# Mutations in an antibody Fv against a MoaD/ThiS family protein

The target is a MoaD/ThiS family protein from a Candidatus Bathyarchaeota archaeon.

Target sequence: MIMRVLFKFYGNLMNYFGEKASIEVEEGVTVQEALMKLKLVDGTPAYASIFVNTHLQMFIVFVSGKHADLNTRLKGENVEVTVLPPIMGG

Starting Fv, numbered sequentially along the heavy (H:) and light (L:) chains: VH: QVHLVQSGAEVKEPGSSVTVSCKASGGSFDDYYLSWVRQAPGQGLEWMGGIWLTFGIPTSAQRFQGRVTFTADESTTTVYMDLSSLRSDDTAVYYCARMDFGDIDDDDFNGFPGFDSWGQGTLVTVSS VL: EIVMTQSPATLSLSSGERATLSCRASRSVNKYLAWYQQKPGQAPRLLIYDASKLETGFSARFAGSGSGTEFTLTISSLQSEDSAIYYCQQYDFDSPWTFGQGTKVEIK

All structures and binding outcomes here are computed, not measured.

## H:Asp31Phe and H:Tyr33Ile

Judged against the starting design, which serves as the reference, H:Asp31Phe with H:Tyr33Ile is predicted to diminish binding. In the reference, these CDR-H1 residues rest against target His67 and Ile87, respectively. The variant cannot be placed reliably, so the loss of either the charge or the aromatic ring could be responsible.

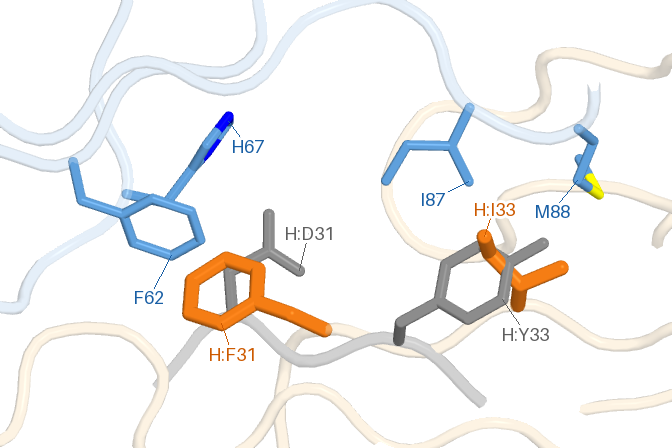
H:Asp31Phe and H:Tyr33Ile with target Phe62, His67, Ile87 and Met88, showing old side chains in gray, new ones in orange and target residues in blue. These views use one predicted model apiece and draw its polar contacts as dashes; the text follows the consensus of the predictions, so the two can differ.

## H:Gly111Phe and L:Trp97Phe

The H:Gly111Phe, L:Trp97Phe variant, modelled with the target, is seemingly a much weaker binder. Originally, H:Gly111 in CDR-H3 grazes target Tyr10, and L:Trp97 in CDR-L3 lies against target Ile87. A smaller ring may cover Ile87 less well, but no dependable pose supports this.

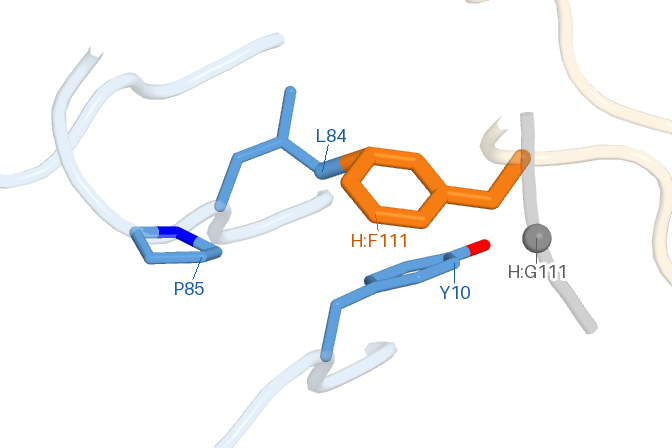
H:Gly111Phe with target Tyr10, Leu84 and Pro85.

## L:Phe93Gly and L:Pro96Arg

The model suggests that L:Phe93Gly with L:Pro96Arg leaves affinity far lower. In CDR-L3, L:Phe93 contacts target Tyr10 and Pro85, while L:Pro96 meets target Gly89 and Gly90. The variant's placement is uncertain, but removing a ring and a backbone restraint plausibly loosens the loop.

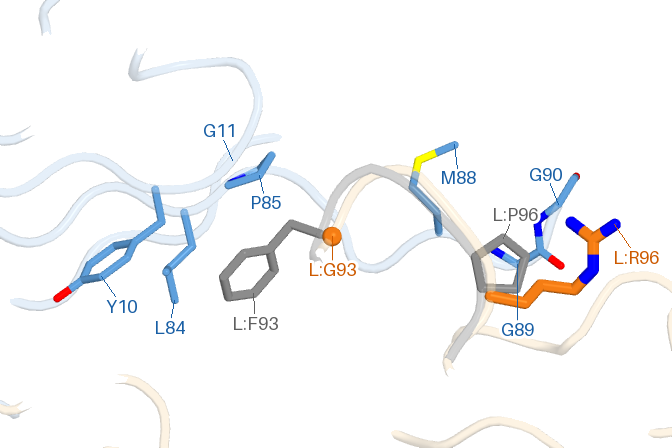
L:Phe93Gly and L:Pro96Arg, overlaid on the reference pose, with target Tyr10, Pro85, Gly89 and Gly90.

## H:Thr59Ile and H:Asp106Ile

With H:Thr59Ile and H:Asp106Ile installed, the binder is expected to prove far inferior. H:Thr59 in CDR-H2 touches target Ile87 and Met88 and hydrogen-bonds to the Ile87 backbone. H:Asp106 in CDR-H3 bonds through its own backbone to target Lys20. Isoleucine lacks threonine's hydroxyl, a possible cause, although the new contacts are unresolved.

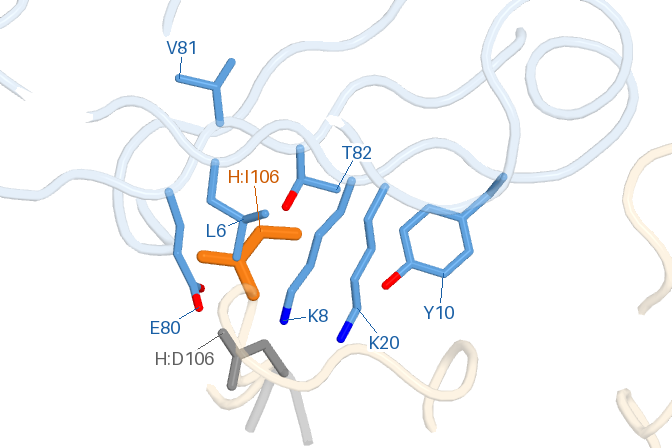
H:Asp106Ile, overlaid on the reference pose, with target Lys8, Lys20 and Glu80.

## L:Tyr32Val and L:Pro96Thr

Relative to the reference, L:Tyr32Val with L:Pro96Thr is predicted to diminish binding sharply. L:Tyr32 in CDR-L1 only brushes target Tyr10, Gly11 and Met14, and the variant has no trustworthy pose. Replacing L:Pro96 again accompanies a large loss, hinting that its rigid ring suits the target's terminal glycines.

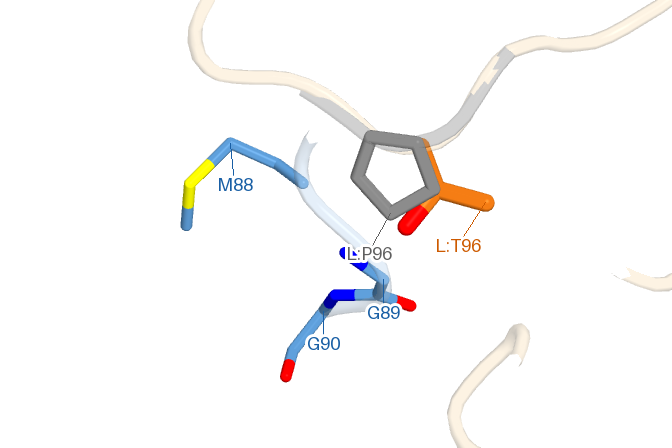
L:Pro96Thr, overlaid on the reference pose, with target Met88, Gly89 and Gly90.

## H:Tyr33Trp and H:Asp107Tyr

The modelled H:Tyr33Trp, H:Asp107Tyr variant appears to be a much weaker binder. H:Asp107 in CDR-H3 originally makes only glancing contact with target Lys20. Tryptophan may be too bulky where H:Tyr33 meets target Ile87, but the variant's position is too uncertain to tell.

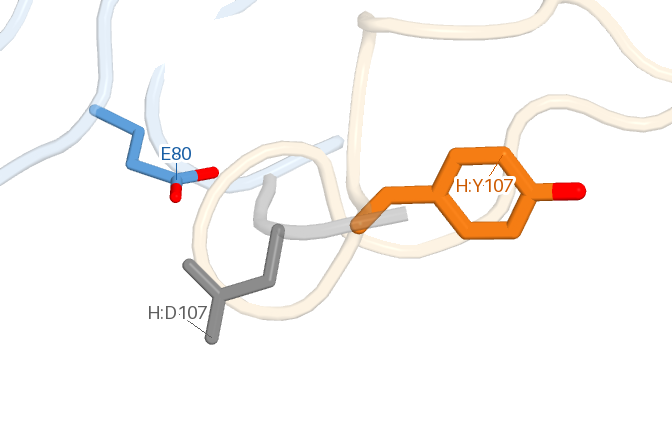
H:Asp107Tyr, overlaid on the reference pose, with target Glu80.

## H:Phe29Met

The model suggests that H:Phe29Met leaves affinity about where it was. Neither side chain at this CDR-H1 position contacts the target consistently, which fits a neutral exchange of hydrophobic residues. The starting design remains the reference.

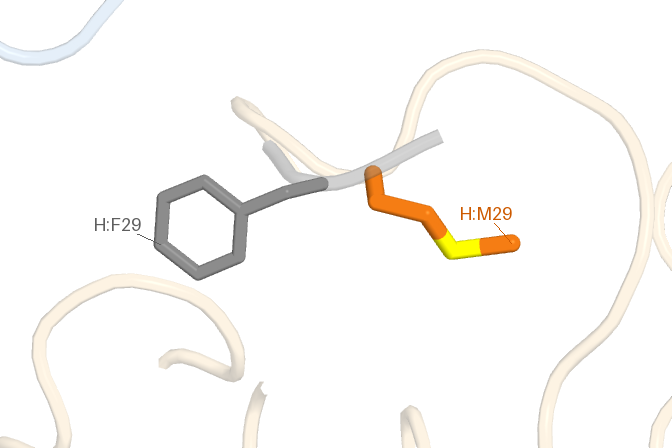
H:Phe29Met, with no target residue close enough to be drawn.

## H:Gly111Tyr and H:Pro113Phe

With H:Gly111Tyr and H:Pro113Phe installed in CDR-H3, the binder is expected to prove superior. Where glycine only skimmed target Tyr10, H:Tyr111 lies against target Leu84, plausibly burying more hydrophobic surface. Position H:113 makes no persistent contact with either residue, though it may shape the loop, so neither mutation takes sole credit.

Elsewhere, H:Phe109 gains target Tyr10, H:Trp52 trades target Phe62 for His67, and H:Phe55 trades target Ile60 for Asp69. Both mutations are carried forward in the new reference.

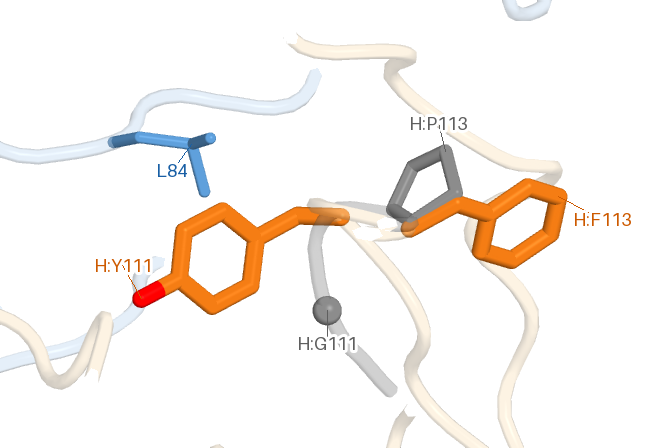
H:Gly111Tyr and H:Pro113Phe with target Leu84, the earlier binder overlaid on the new pose.

## H:Tyr33His and H:Phe109Val

Judged against the new reference, H:Tyr33His with H:Phe109Val is predicted to diminish binding greatly. The replaced rings contact target Ile87 and Tyr10, respectively. Smaller, more polar histidine may suit Ile87 poorly, but no credible pose emerges to separate the two effects.

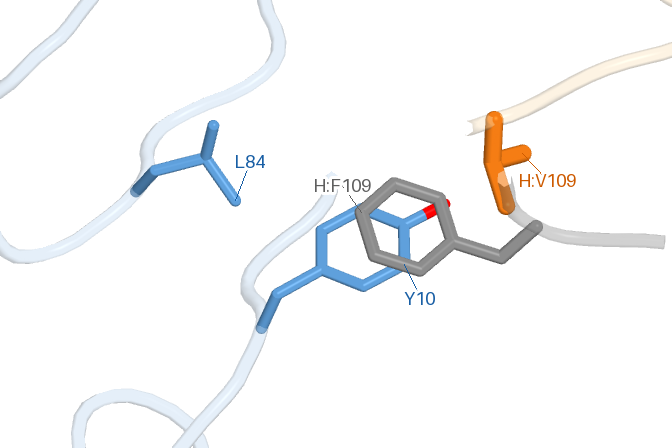
H:Phe109Val with target Tyr10 and Leu84.

## H:Asp31Asn and H:Asp106Phe

The H:Asp31Asn, H:Asp106Phe variant, modelled in complex, is seemingly a weaker binder. H:Asp31 hydrogen-bonds to target His67, whereas H:Asn31 touches target Phe62 and bonds to the Gly65 backbone. H:Phe106 removes a like-charge approach to target Glu80 and rests against Ser64 and Glu80.

However, L:Asp94 in CDR-L3 loses its hydrogen bond to the target Asn12 backbone and its contact with Pro85. These losses may outweigh the relief of repulsion.

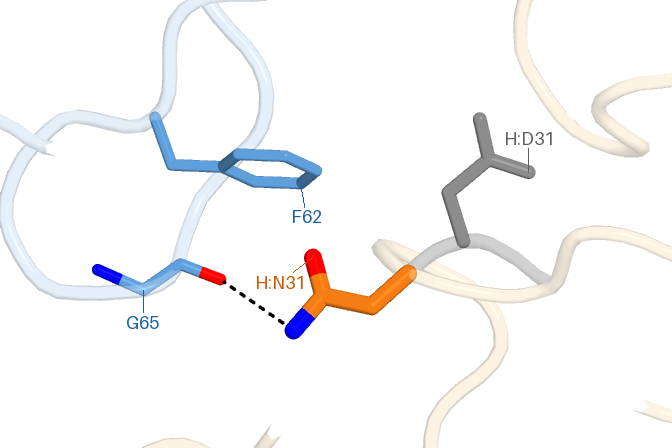
H:Asp31Asn with target Phe62 and Gly65, the reference overlaid on the new pose.

## H:Trp52His and L:Asp94Tyr

The model suggests that H:Trp52His with L:Asp94Tyr leaves affinity much lower. H:Trp52 in CDR-H2 covers target Ile60 and His67, and L:Asp94 engages target Asn12 and Pro85. The variant is not reliably positioned, and either the smaller ring or the missing carboxylate could account for the drop.

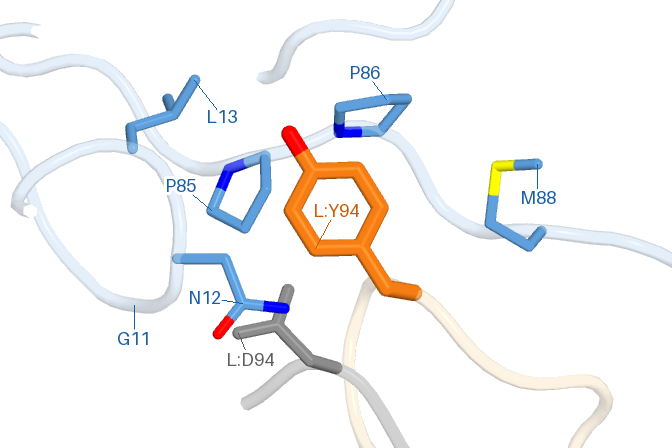
L:Asp94Tyr with target Gly11, Asn12 and Pro85.

## H:Tyr33His and H:Phe101Ile

With H:Tyr33His and H:Phe101Ile installed, the binder is expected to prove markedly inferior. The mutations alter the tyrosine beside target Ile87 and remove a CDR-H3 ring from target Phe62, and the pose becomes uncertain. H:Tyr33His is common to two large losses, which implicates it without isolating it.

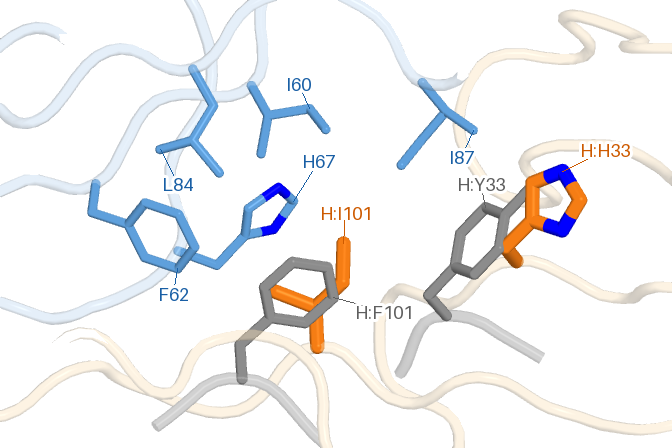
H:Phe101Ile and H:Tyr33His with target Ile60, Phe62 and Ile87.

## H:Thr59Arg

Compared with the reference, H:Thr59Arg is predicted to diminish binding severely. Threonine fits against target Ile87, and a long, charged side chain probably cannot occupy that space, although no dependable pose confirms this. With the earlier isoleucine variant, the result suggests a preference for a small polar residue.

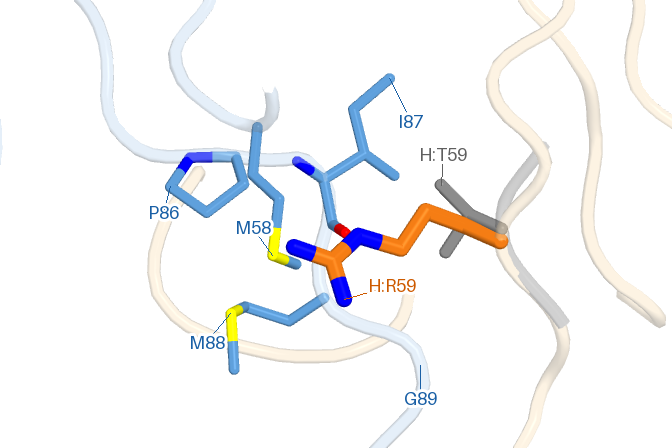
H:Thr59Arg, overlaid on the reference pose, with target Met58, Ile87 and Met88.

## H:Phe109Leu

The modelled H:Phe109Leu variant is seemingly no different as a binder. Phenylalanine lies against target Tyr10, whereas leucine only grazes Lys8 and Tyr10. The ring therefore looks dispensable, which shifts suspicion toward H:Tyr33His in the earlier pairing with valine. The reference is unchanged.

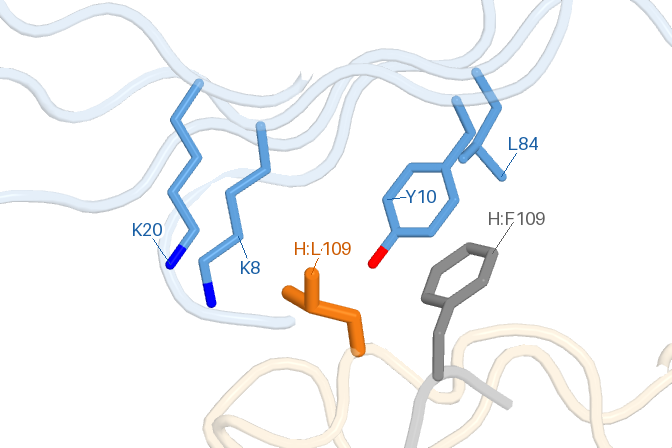
H:Phe109Leu with target Lys8, Tyr10, Lys20 and Leu84.

## H:Phe55Ser

The model suggests that H:Phe55Ser leaves affinity roughly unchanged. In CDR-H2, phenylalanine touches target His67, Ala68 and Asp69, while serine has no lasting contact. H:Asp30 also loses target Lys66. These contacts apparently contribute little, and the reference stands.

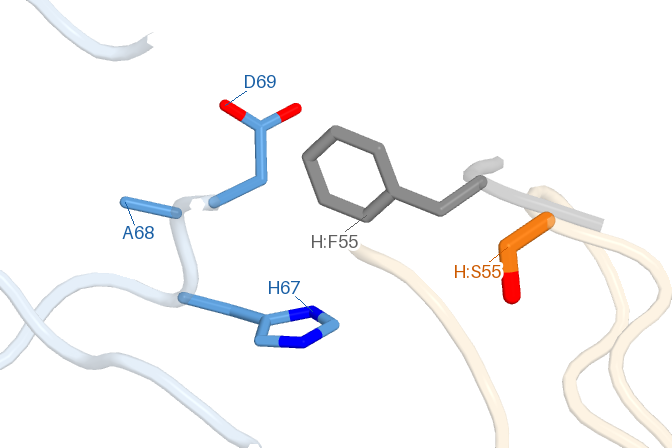
H:Phe55Ser with target His67, Ala68 and Asp69.

## H:Phe101Ile and L:Asp94Leu

With H:Phe101Ile and L:Asp94Leu installed, the binder is expected to prove inferior. H:Ile101 does not keep the contact with target Phe62. L:Leu94 cannot make the side-chain hydrogen bond that aspartate offers target Asn12, and only brushes Tyr16 and Met88.

The pose shifts, bringing L:Tyr32 and L:Phe93 onto target Asn12 and H:Phe55 onto Ile60, while H:Trp52 leaves His67. The gains apparently fail to compensate.

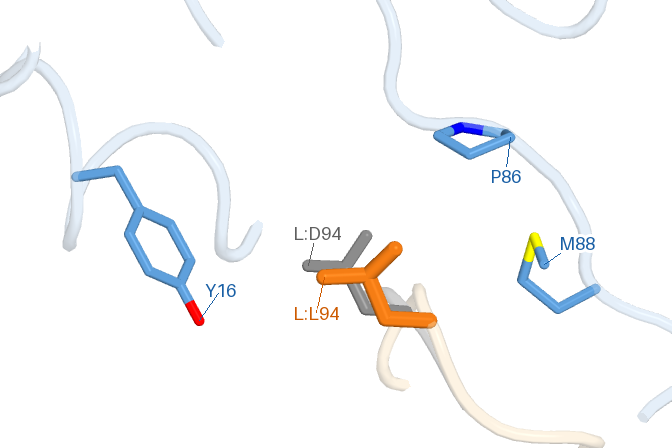
L:Asp94Leu with target Tyr16, Pro86 and Met88, the reference overlaid on the new pose.

## H:Phe55Lys

Judged against the reference, H:Phe55Lys is predicted to improve binding greatly. Lysine gives up the contacts with target His67, Ala68 and Asp69 and hydrogen-bonds to the target Gln57 backbone. H:Ile57 also gains target Gln57, while H:Asp30 loses Lys66 and H:Phe109 loses Tyr10.

Because serine is neutral here, removing phenylalanine is unlikely to explain the gain. Lysine's reach to a backbone acceptor is the more plausible cause. The mutation is retained.

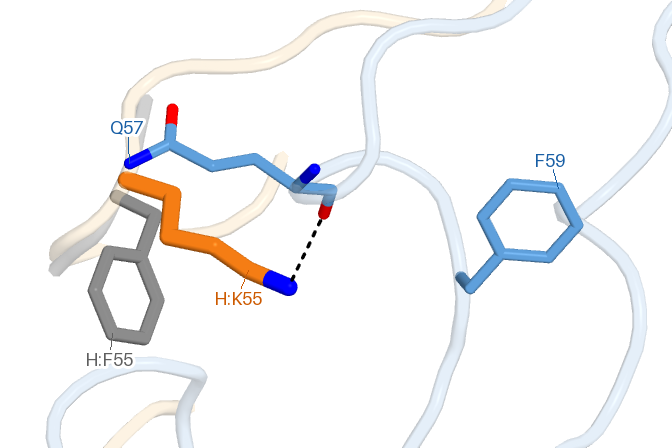
H:Phe55Lys with target Gln57 and Phe59, the previous reference overlaid on the new pose.

## Overall best design

The best design combines H:Phe55Lys, H:Gly111Tyr and H:Pro113Phe. It is predicted to bind far better than the starting Fv, with moderate confidence in the modelled interface.

Final sequence: VH: QVHLVQSGAEVKEPGSSVTVSCKASGGSFDDYYLSWVRQAPGQGLEWMGGIWLTKGIPTSAQRFQGRVTFTADESTTTVYMDLSSLRSDDTAVYYCARMDFGDIDDDDFNYFFGFDSWGQGTLVTVSS VL: EIVMTQSPATLSLSSGERATLSCRASRSVNKYLAWYQQKPGQAPRLLIYDASKLETGFSARFAGSGSGTEFTLTISSLQSEDSAIYYCQQYDFDSPWTFGQGTKVEIK

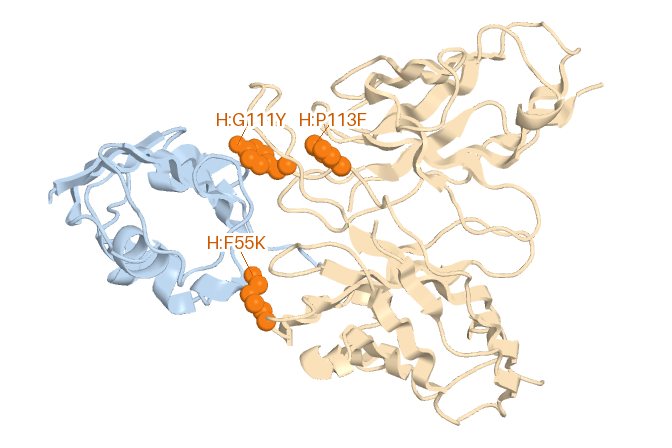
The final complex, with the target in pale blue, the binder in pale orange and side chains differing from the start as orange spheres.

## What the predictions favor

The predictions favor aromatic cover for the target's hydrophobic surface. H:Tyr33, H:Trp47, H:Trp52 and L:Trp97 surround target Ile87, alongside the compact H:Thr59. H:Phe101, H:Tyr111 and H:Phe112 together cover target Ile60, Phe62 and Leu84, with the tyrosine also hydrogen-bonding to Thr82. L:Phe93 meets target Tyr10 and Pro85, and L:Pro96 the terminal glycines.

Polar contacts to the target backbone complete the interface: H:Lys55 to Gln57, L:Asp94 to Asn12, and the H:Gln62 backbone to Gly89. Position H:55 appears to reward a long hydrogen-bond donor, while H:29 and H:109 tolerate the conservative changes tried.

The clearest change to avoid is arginine at H:59. Resizing the rings around target Ile87, or replacing H:Asp31, H:Phe101, L:Phe93, L:Asp94 or L:Pro96, also looks unfavorable, although that evidence comes only from paired mutations.